The target was a DUF3848 domain-containing protein.

Target sequence: MEEKIRQELYSKMEKELKDYKDSLKSKTPEEIMNSAYQLALKEEMICNFYPECLIYDIEDIKRLNKKSQPLQELYDDWMDSDMNINQLLEDNINDYFLKLKDEQEKKKNNRER

Starting antibody Fv, heavy (HC) and light (LC) chains each numbered sequentially: VH: DVQLVESGGGLVQPGGSLRLSCTVSGIDVDDYDFTWVRQAPGKGLEYIGYIWRDGSADYADSVKGRFTISKDTSKNTVYLQMNSLRAEDTAVYYCARFSYKLYAFDLWGQGTLVTVSS VL: DIQMTQSPSTLSASVGDRVTITCQSSQNSSRGFALSWYQQKPGKAPKLLIYWTSKLQSGVPSRFSGSGSGTEFTLTISSLQPDDFATYYCAGARIGDGWTFGQGTKLEIK

Co-folded model of the target and the binder:
């Protein structure tokens, strides 16, 4: 029962994403480049709704399934939000710097042996 | 048991039309998505198109505009309507079930041969 | 659409050998990229072996395994058996796109 509803939403999202990608094929190269962020976000967002991924409560899935274009709804909401992706990038880059430091320390330790 | 059985293949002249059937048993055709995949003699598998459970379909560029995928819930059957057939359409045509749990084609029919020749 | 390129086209091996078949995608894959492996014996329909890159389909022997990321994916048979003589195909799709099959790898047993 819940599985069927999750599959229904995901199938709708897949079709929506396909239609969006198809709509870009008739646009100019400039228009396609200006759509890159929206395309990337929709491609990432849909992955959270894979039917075996039980991140969201079934009642929230049902509410979203009432929308005819659920990915567009999520994208529009994202664009209206005060979300700050820069903090995520900063954290990831800091983690990478820690890896580089660890690699440098390992090389130093091996040479001092 | 769950089965997919293709039928309707045969010999057809270039420019002709043919409708293939994929008869589904053991499951409801409205609970799954389906695909058509073809294999020319001695060649590999080629994706042709896909039908969502709501009846919407999508197609590979090689057949877009010539082929139509549809279904009939009352007969539990998926169809492939092939128009303007060409010699390069000669192949064994398979239908397959798409599984969202696996995100793959987990059940295949045995195929039906379509030969396009004068 | 994504292109899928398999190598080798033909592979000869002996029973008991470890065999690796490679599939490369034309675009970098992400978590929204599905990759599956199929086995096809002469005159038969394809059979699903591996889904989501590395997950083993029910009823498939554990000697089969899959791995990969980015643009490179592999199917491995850890100890080749006579029943494994077949042609193997990868199939890949970005979510929302059409599916593409690799051209196939024919596995011949010496």
């Amino acid at each position: 029962m819940e599985e069927k509803i999750r599959q229904e939403l995901y199938s709708k999202m897949e079709k929506e994403l396909k239609d969006y990608k198809d709509s870009l094929k008739s646009k100019t190269p400039e228009e396609i480049m200006n759509s890159a962020y929206q395309l990337a976000l929709k491609e990432e967002m849909i992955c959270n709704f894979y039917p075996e991924c039980l991140i969201y409560d079934i009642e929230d899935i049902k509410r979203l399934n009432k929308k005819s274009q659920p990915l567009q709804e999520l994208y529009d909401d994202w664009m209206d939000s005060d979300m700050n992706i820069n903090q995520l990038l900063e954290d990831n880059i800091n983690d990478y710097f820690l890896k580089l430091k660890d690699e440098q320390e390992k090389k130093k330790n091996n040479r001092e042996r | 048991d769950v089965q997919l059985v293709e039928s309707g293949g045969g010999l057809v002249q270039p420019g002709g039309s043919l409708r293939l059937s994929c008869t589904v048993s053991g499951i409801d055709v409205d609970d799954y998505d389906f695909t058509w995949v073809r294999q020319a003699p001695g060649k590999g598998l080629e994706y042709i198109g896909y039908i969502w459970r709501d009846g919407s379909a999508d197609y590979a560029d090689s057949v877009k505009g010539r082929f139509t995928i549809s279904k009939d819930t009352s007969k539990n059957t998926v169809y492939l309507q092939m128009n303007s057939l060409r010699a390069e359409d000669t192949a064994v045509y398979y239908c397959a079930r798409f599984s969202y749990k696996l995100y793959a084609f987990d059940l295949w029919g045995q195929g039906t041969l379509v030969t396009v020749s004068s | 659409d994504i292109q899928m390129t398999q190598s080798p086209s033909t592979l000869s091996a002996s029973v008991g050998d470890r065999v690796t078949i490679t599939c490369q995608s034309s675009q970098n894959s992400s978590r929204g990229f599905a990759l599956s492996w199929y086995q096809q014996k002469p005159g038969k329909a394809p059979k699903l072996l591996i889904y989501w890159t590395s997950k083993l389909q029910s009823g498939v022997p554990s000697r089969f395994s899959g791995s990969g990321s980015g643009t490179e994916f592999t199917l491995t048979i850890s100890s080749l058996q006579p029943d494994d003589f077949a042609t193997y195909y990868c199939a890949g799709a970005r979510i929302g796109d059409g599916w593409t099959f690799g051209q196939g790898t024919k596995l011949e047993i010496k």

All structures here were computed, and every statement about binding is a prediction from a modelled interface, not a measurement.

The first mutant was LC I95V in CDR-L3, where the isoleucine lay against target Ile46 and its backbone hydrogen-bonded to Lys21. After this replacement, predicted affinity was higher, and the mutant became the parent. Valine kept the backbone bond and nestled among target Leu17, Glu43, Ile46 and Tyr50, while HC Tyr103 gained a hydrogen bond to target Tyr10. The smaller branched side chain probably let the loop seat more closely.

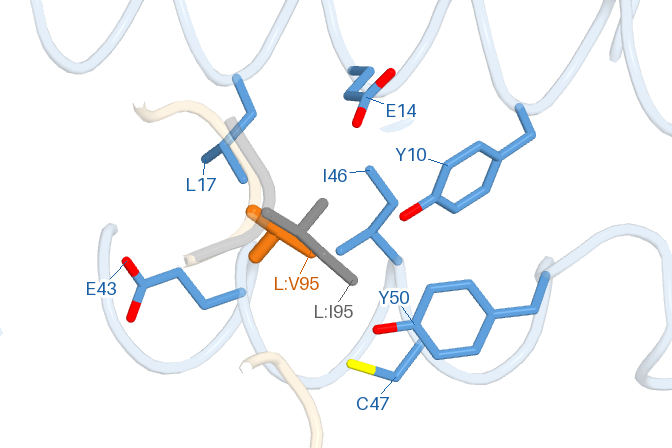
LC I95V amid target Leu17, Glu43, Ile46 and Tyr50, with the old side chain gray, the new one orange and target residues blue. Here and below, any dashes link polar atoms that lie close in one sampled model; a bond that most other predictions lack is treated as absent in the text.

HC D58W replaced a CDR-H2 aspartate that touched target Lys18 and formed a salt bridge with it. For this mutant, predicted binding strength shrank sharply. No reliable pose emerged, but the lost charge or the bulky indole could have been responsible.

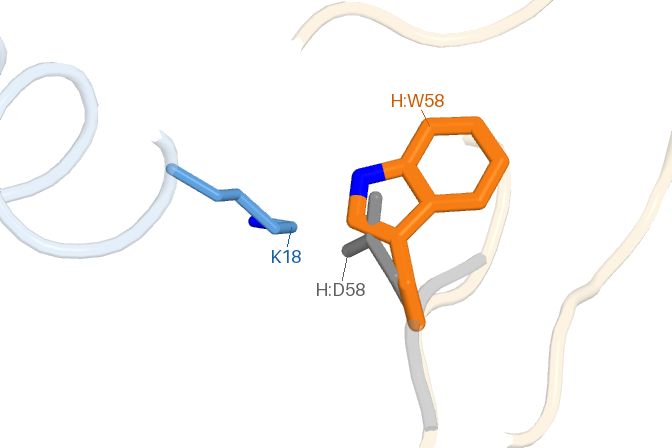
HC D58W overlaid on the parent's pose, beside target Lys18.

HC W52F + LC V95I + LC D97E altered a tryptophan lying on target Lys15 and Lys18, the new valine, and an aspartate paired with target Lys21. The mutant showed far poorer predicted binding and could not be placed with confidence. LC Ile95 had supported an interface at the start, so its return alone seemed an unlikely explanation.

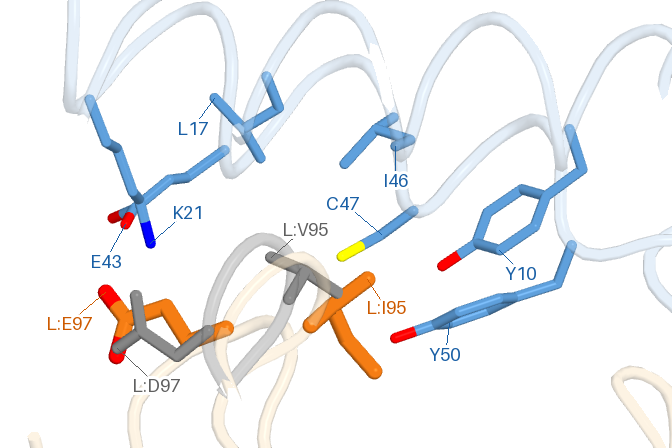
LC V95I + LC D97E on the parent's pose, near target Leu17, Lys21, Glu43 and Ile46.

In HC D33E + HC R53I, the CDR-H1 aspartate had sat near the like charge of target Glu14, and the CDR-H2 arginine had hydrogen-bonded to target Gln7. Against the parent, this mutant ranked higher for predicted binding, and both replacements were kept. HC Glu33 hydrogen-bonded to target Ser11, and HC Ile53 packed against the same serine. Target Glu14 lost its bond to HC Tyr100 but gained one to the LC Gly96 backbone. Eased repulsion and new packing may both have helped.

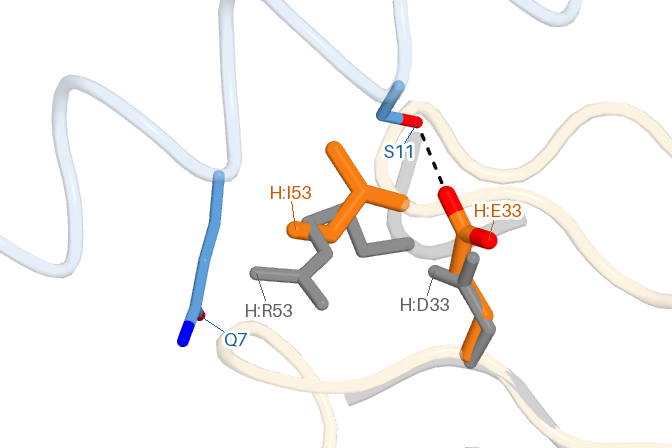
HC D33E + HC R53I with target Gln7 and Ser11.

LC R31M changed a CDR-L1 arginine that formed a salt bridge with target Glu44, rested on Cys47, and made hydrogen bonds involving Glu44, Asn48 and Tyr50. After this replacement, computed affinity was much lower, with no dependable pose. Methionine offers length without the charge or hydrogen-bond donors of a guanidinium, so the polar network was probably what mattered.

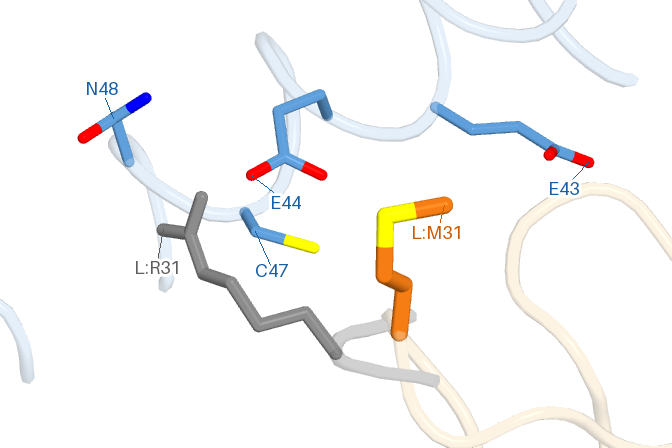
LC R31M with target Glu43, Glu44, Cys47 and Asn48.

Next came HC E33N + HC Y100L + LC G32N. The glutamate had bonded to target Ser11, the CDR-H3 tyrosine had covered target Gln7, Tyr10 and Pro51, and the glycine had grazed target Cys47 and Tyr50. Modelled binding strength fell steeply, and the pose was uncertain. Losing the aromatic ring or crowding the glycine site could have done this, but the effects were not separable.

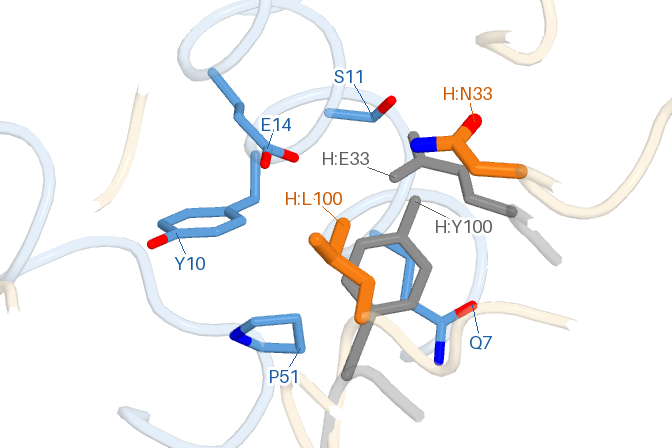
HC Y100L + HC E33N with target Gln7, Tyr10, Ser11 and Pro51.

HC S56I + LC R94M replaced a serine that brushed target Lys15 and an arginine resting against target Glu43. The mutant showed much poorer predicted binding, without a trustworthy pose. Both replacements put hydrophobic groups beside charged residues, plausibly a poor match.

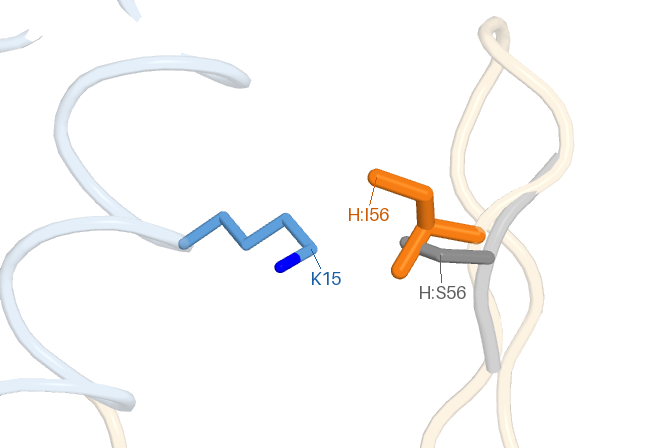
HC S56I superposed on the parent's pose, next to target Lys15.

LC R94K changed only that arginine beside target Glu43. Compared with the parent, it ranked about equally for predicted binding and was not adopted. Lysine kept the contact and formed a salt bridge with target Glu43, while LC Arg31 lost its backbone bond to target Tyr50. Either cation apparently served here.

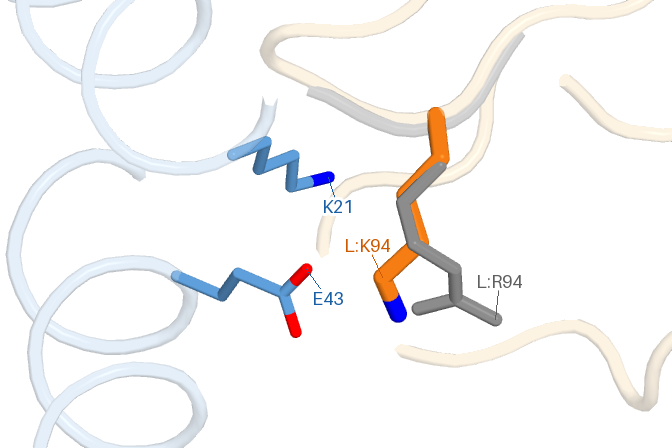
LC R94K with target Lys21 and Glu43.

HC E33D + HC W52Y + HC S56D involved the glutamate bonded to target Ser11, the tryptophan now lying on target Glu14 and Lys15, and the serine at the edge of that lysine. After these replacements, expected affinity was about the same, so the parent stayed. HC Asp33 and Tyr52 preserved their predecessors' contacts, and HC Asp56 paired with target Lys15. That gain may have been offset, since the new charge lay near target Asp19 and HC Asp58 lost its bridge to target Lys18.

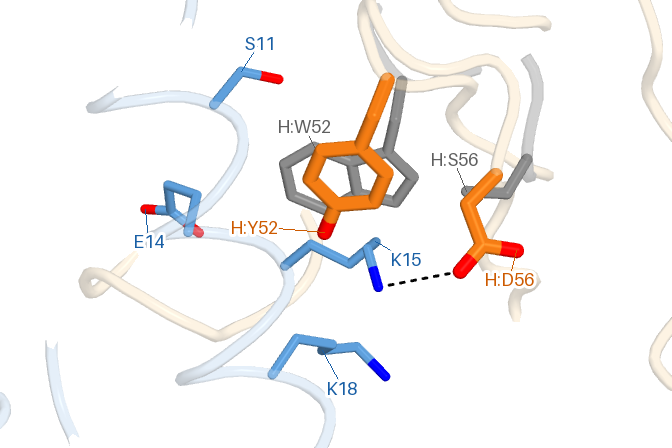
HC W52Y + HC S56D with target Ser11, Glu14, Lys15 and Lys18.

HC D31I + HC S56P + LC R94N removed an aspartate paired with target Lys4, the serine near target Lys15 and the arginine on target Glu43. For this mutant, predicted binding strength dropped greatly. With no reliable pose, the two lost charges and proline's constraint on CDR-H2 remained only candidate causes.

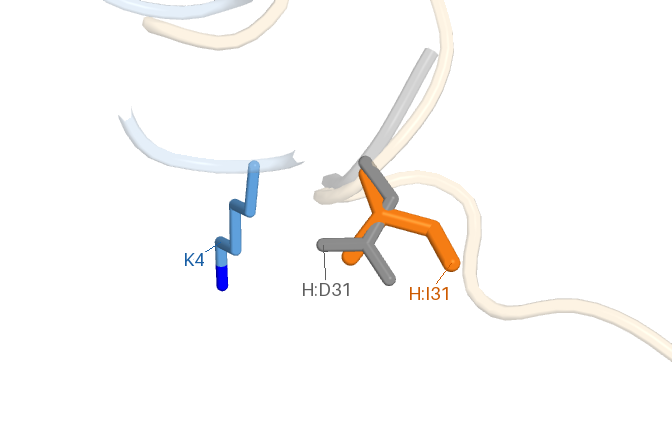
HC D31I on the parent's pose, beside target Lys4.

HC S56D + HC D58P + HC Y103V changed the same serine, the aspartate bridging to target Lys18, and a CDR-H3 tyrosine that contacted target Tyr10 and Tyr50 and hydrogen-bonded to Tyr10 and Glu14. The mutant showed far poorer computed binding and no settled pose. HC Asp56 had been tolerated in another combination, which cast more suspicion on the proline or the small valine.

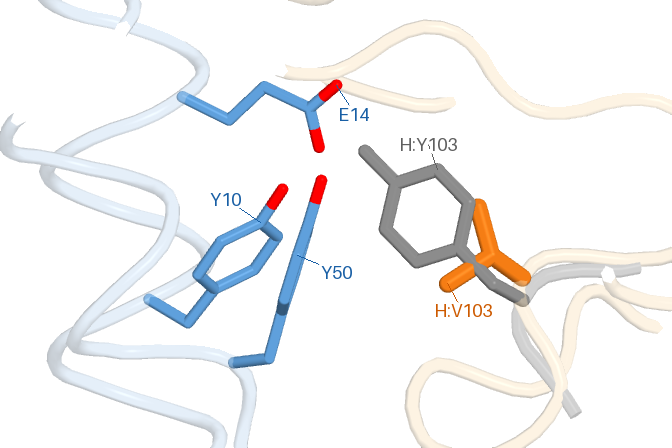
HC Y103V overlaid on the parent's pose, with target Tyr10, Glu14 and Tyr50.

HC W52Y + LC W52Y exchanged two tryptophans, one in CDR-H2 on target Glu14 and Lys15, the other in CDR-L2 on target Tyr50. The mutant ranked above the parent for predicted binding and took its place. HC Tyr52 held the same contacts, whereas LC Tyr52 had no persistent partner. HC Glu33 and Ile53 engaged the target more fully around Gln7 and Ser11, although two hydrogen bonds to target Glu14 and the bridge to Lys18 disappeared. The contacts did not clearly explain the gain.

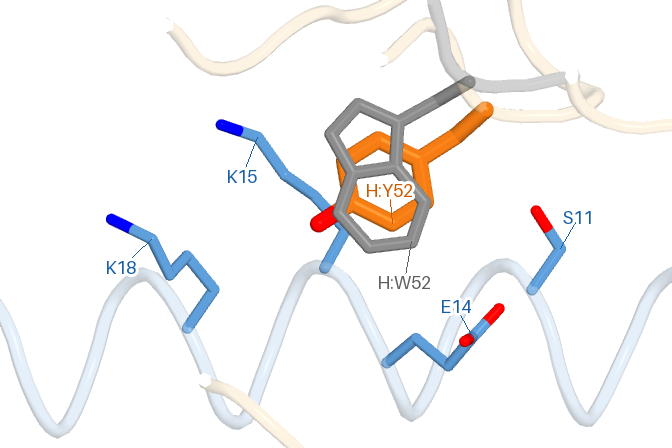
HC W52Y with target Ser11, Glu14, Lys15 and Lys18.

HC E33T + HC Y52H replaced the glutamate on target Ser11 and the new tyrosine on target Glu14 and Lys15. Afterwards, predicted affinity was much lower. Threonine made no stable contact, and histidine bonded to target Ser11 instead of packing as tyrosine had. HC Ile53 lost its backbone bond to that serine, and HC Ala57 and Asp58 lost their bonds to target Lys15, suggesting that CDR-H2 had loosened from the helix.

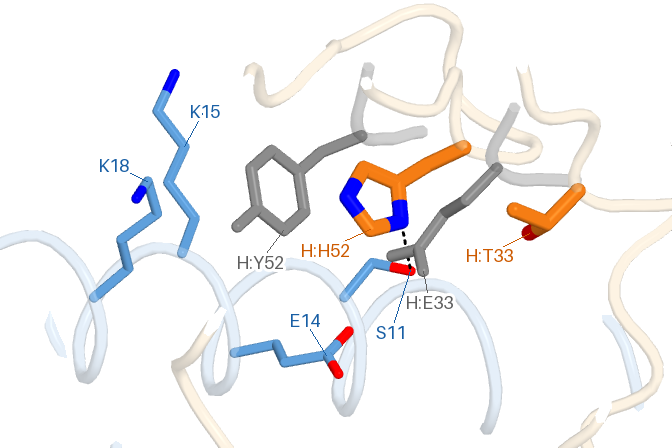
HC Y52H + HC E33T with target Ser11, Glu14, Lys15 and Lys18.

HC D31Y + HC Y52T altered the salt-bridge partner of target Lys4 and, again, the ring on target Glu14 and Lys15. For this pair, modelled binding strength shrank drastically, leaving no credible pose. Loss of either the charge or the aromatic surface could have accounted for it.

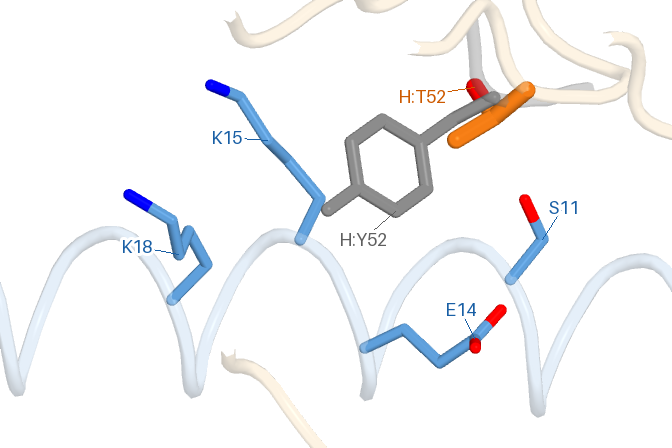
HC Y52T on the parent's pose, near target Glu14 and Lys15.

In HC E33D + HC S99L + HC Y103I, the glutamate had bonded to target Ser11 while close to Glu14, the serine had lacked a steady partner, and the tyrosine had lain on target Tyr10 and Tyr50, hydrogen-bonding to the former. The mutant showed better predicted binding and became the parent. HC Asp33 kept its bond without the close like charge, HC Leu99 only skimmed target Gln7, and HC Ile103 contacted target Tyr10, Tyr50 and Pro51. HC Asp31 and Tyr32 also reached target Gln7, and HC Phe98 met target Tyr10. Broader packing and reduced repulsion probably contributed, though no single replacement could be credited.

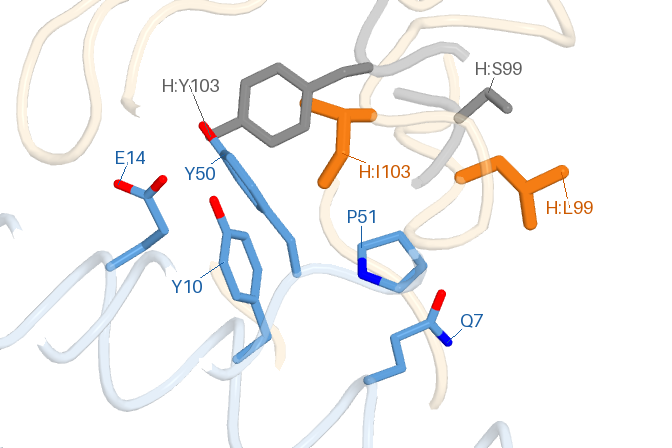
HC Y103I + HC S99L with target Gln7, Tyr10, Tyr50 and Pro51.

HC K101I + LC R94Y + LC D97Y replaced a lysine touching target Glu3 and two CDR-L3 residues salt-bridged to target Glu43 and Lys21. Set against the parent, the mutant ranked lower for predicted binding and was dropped. HC Ile101 met target Pro51, LC Tyr94 hydrogen-bonded to target Glu43, and LC Tyr97 leaned on target Lys21, while HC Ile103 came away from target Tyr50. The neutral contacts apparently did not repay the lost ion pairs.

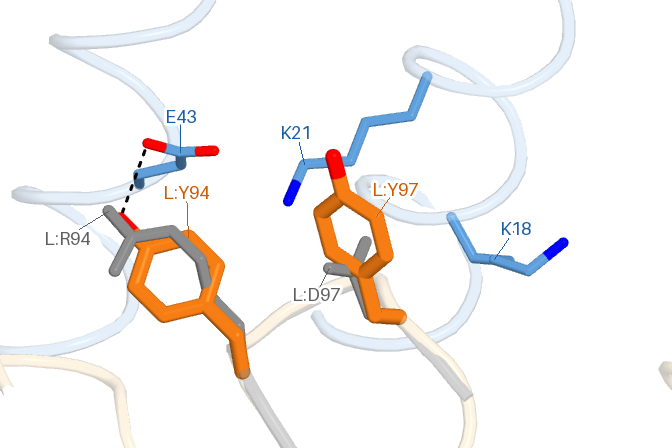
LC R94Y + LC D97Y with target Lys18, Lys21 and Glu43.

The best design overall carried HC W52Y + HC R53I + HC S99L + HC Y103I + LC W52Y + LC I95V, with HC position 33 back at aspartate. Its interface was modelled with confidence, and it was predicted to bind far better than the start.

Final sequence: VH: DVQLVESGGGLVQPGGSLRLSCTVSGIDVDDYDFTWVRQAPGKGLEYIGYIYIDGSADYADSVKGRFTISKDTSKNTVYLQMNSLRAEDTAVYYCARFLYKLIAFDLWGQGTLVTVSS VL: DIQMTQSPSTLSASVGDRVTITCQSSQNSSRGFALSWYQQKPGKAPKLLIYYTSKLQSGVPSRFSGSGSGTEFTLTISSLQPDDFATYYCAGARVGDGWTFGQGTKLEIK

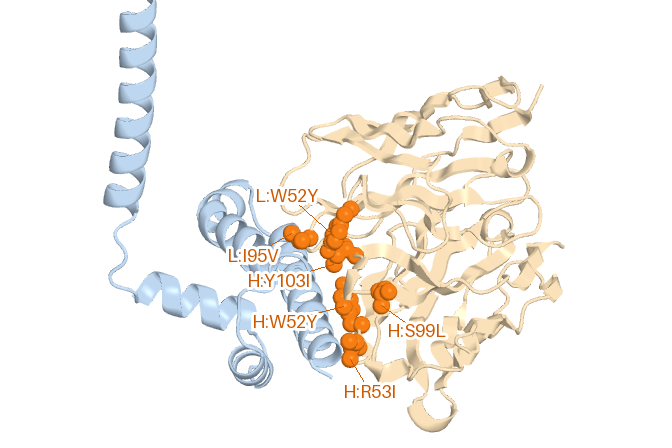
The final complex, with the target pale blue, the binder pale orange and side chains that differ from the start as orange spheres.

The predictions favored a closely packed core with matched charges around it. In the core, they preferred valine at LC 95 against target Leu17, Ile46 and Tyr50, and the best design placed HC Tyr100 and Ile103 over target Tyr10, Tyr50 and Pro51. Along the target helix from Gln7 to Lys15, the favored combination was tyrosine at HC 52, isoleucine at HC 53 and either acidic residue at HC 33.

Among the charges, the clearest case was for LC Arg31 at target Glu44. The favored designs also kept a cation at LC 94 for target Glu43, and aspartates at HC 31, HC 58 and LC 97 facing target Lys4, Lys15 or Lys18, and Lys21, respectively. The predictions argued against trading these charges for hydrophobic or aromatic groups. Less certainly, because the replacements came in groups, they also disfavored proline in CDR-H2 and small polar residues at HC 52.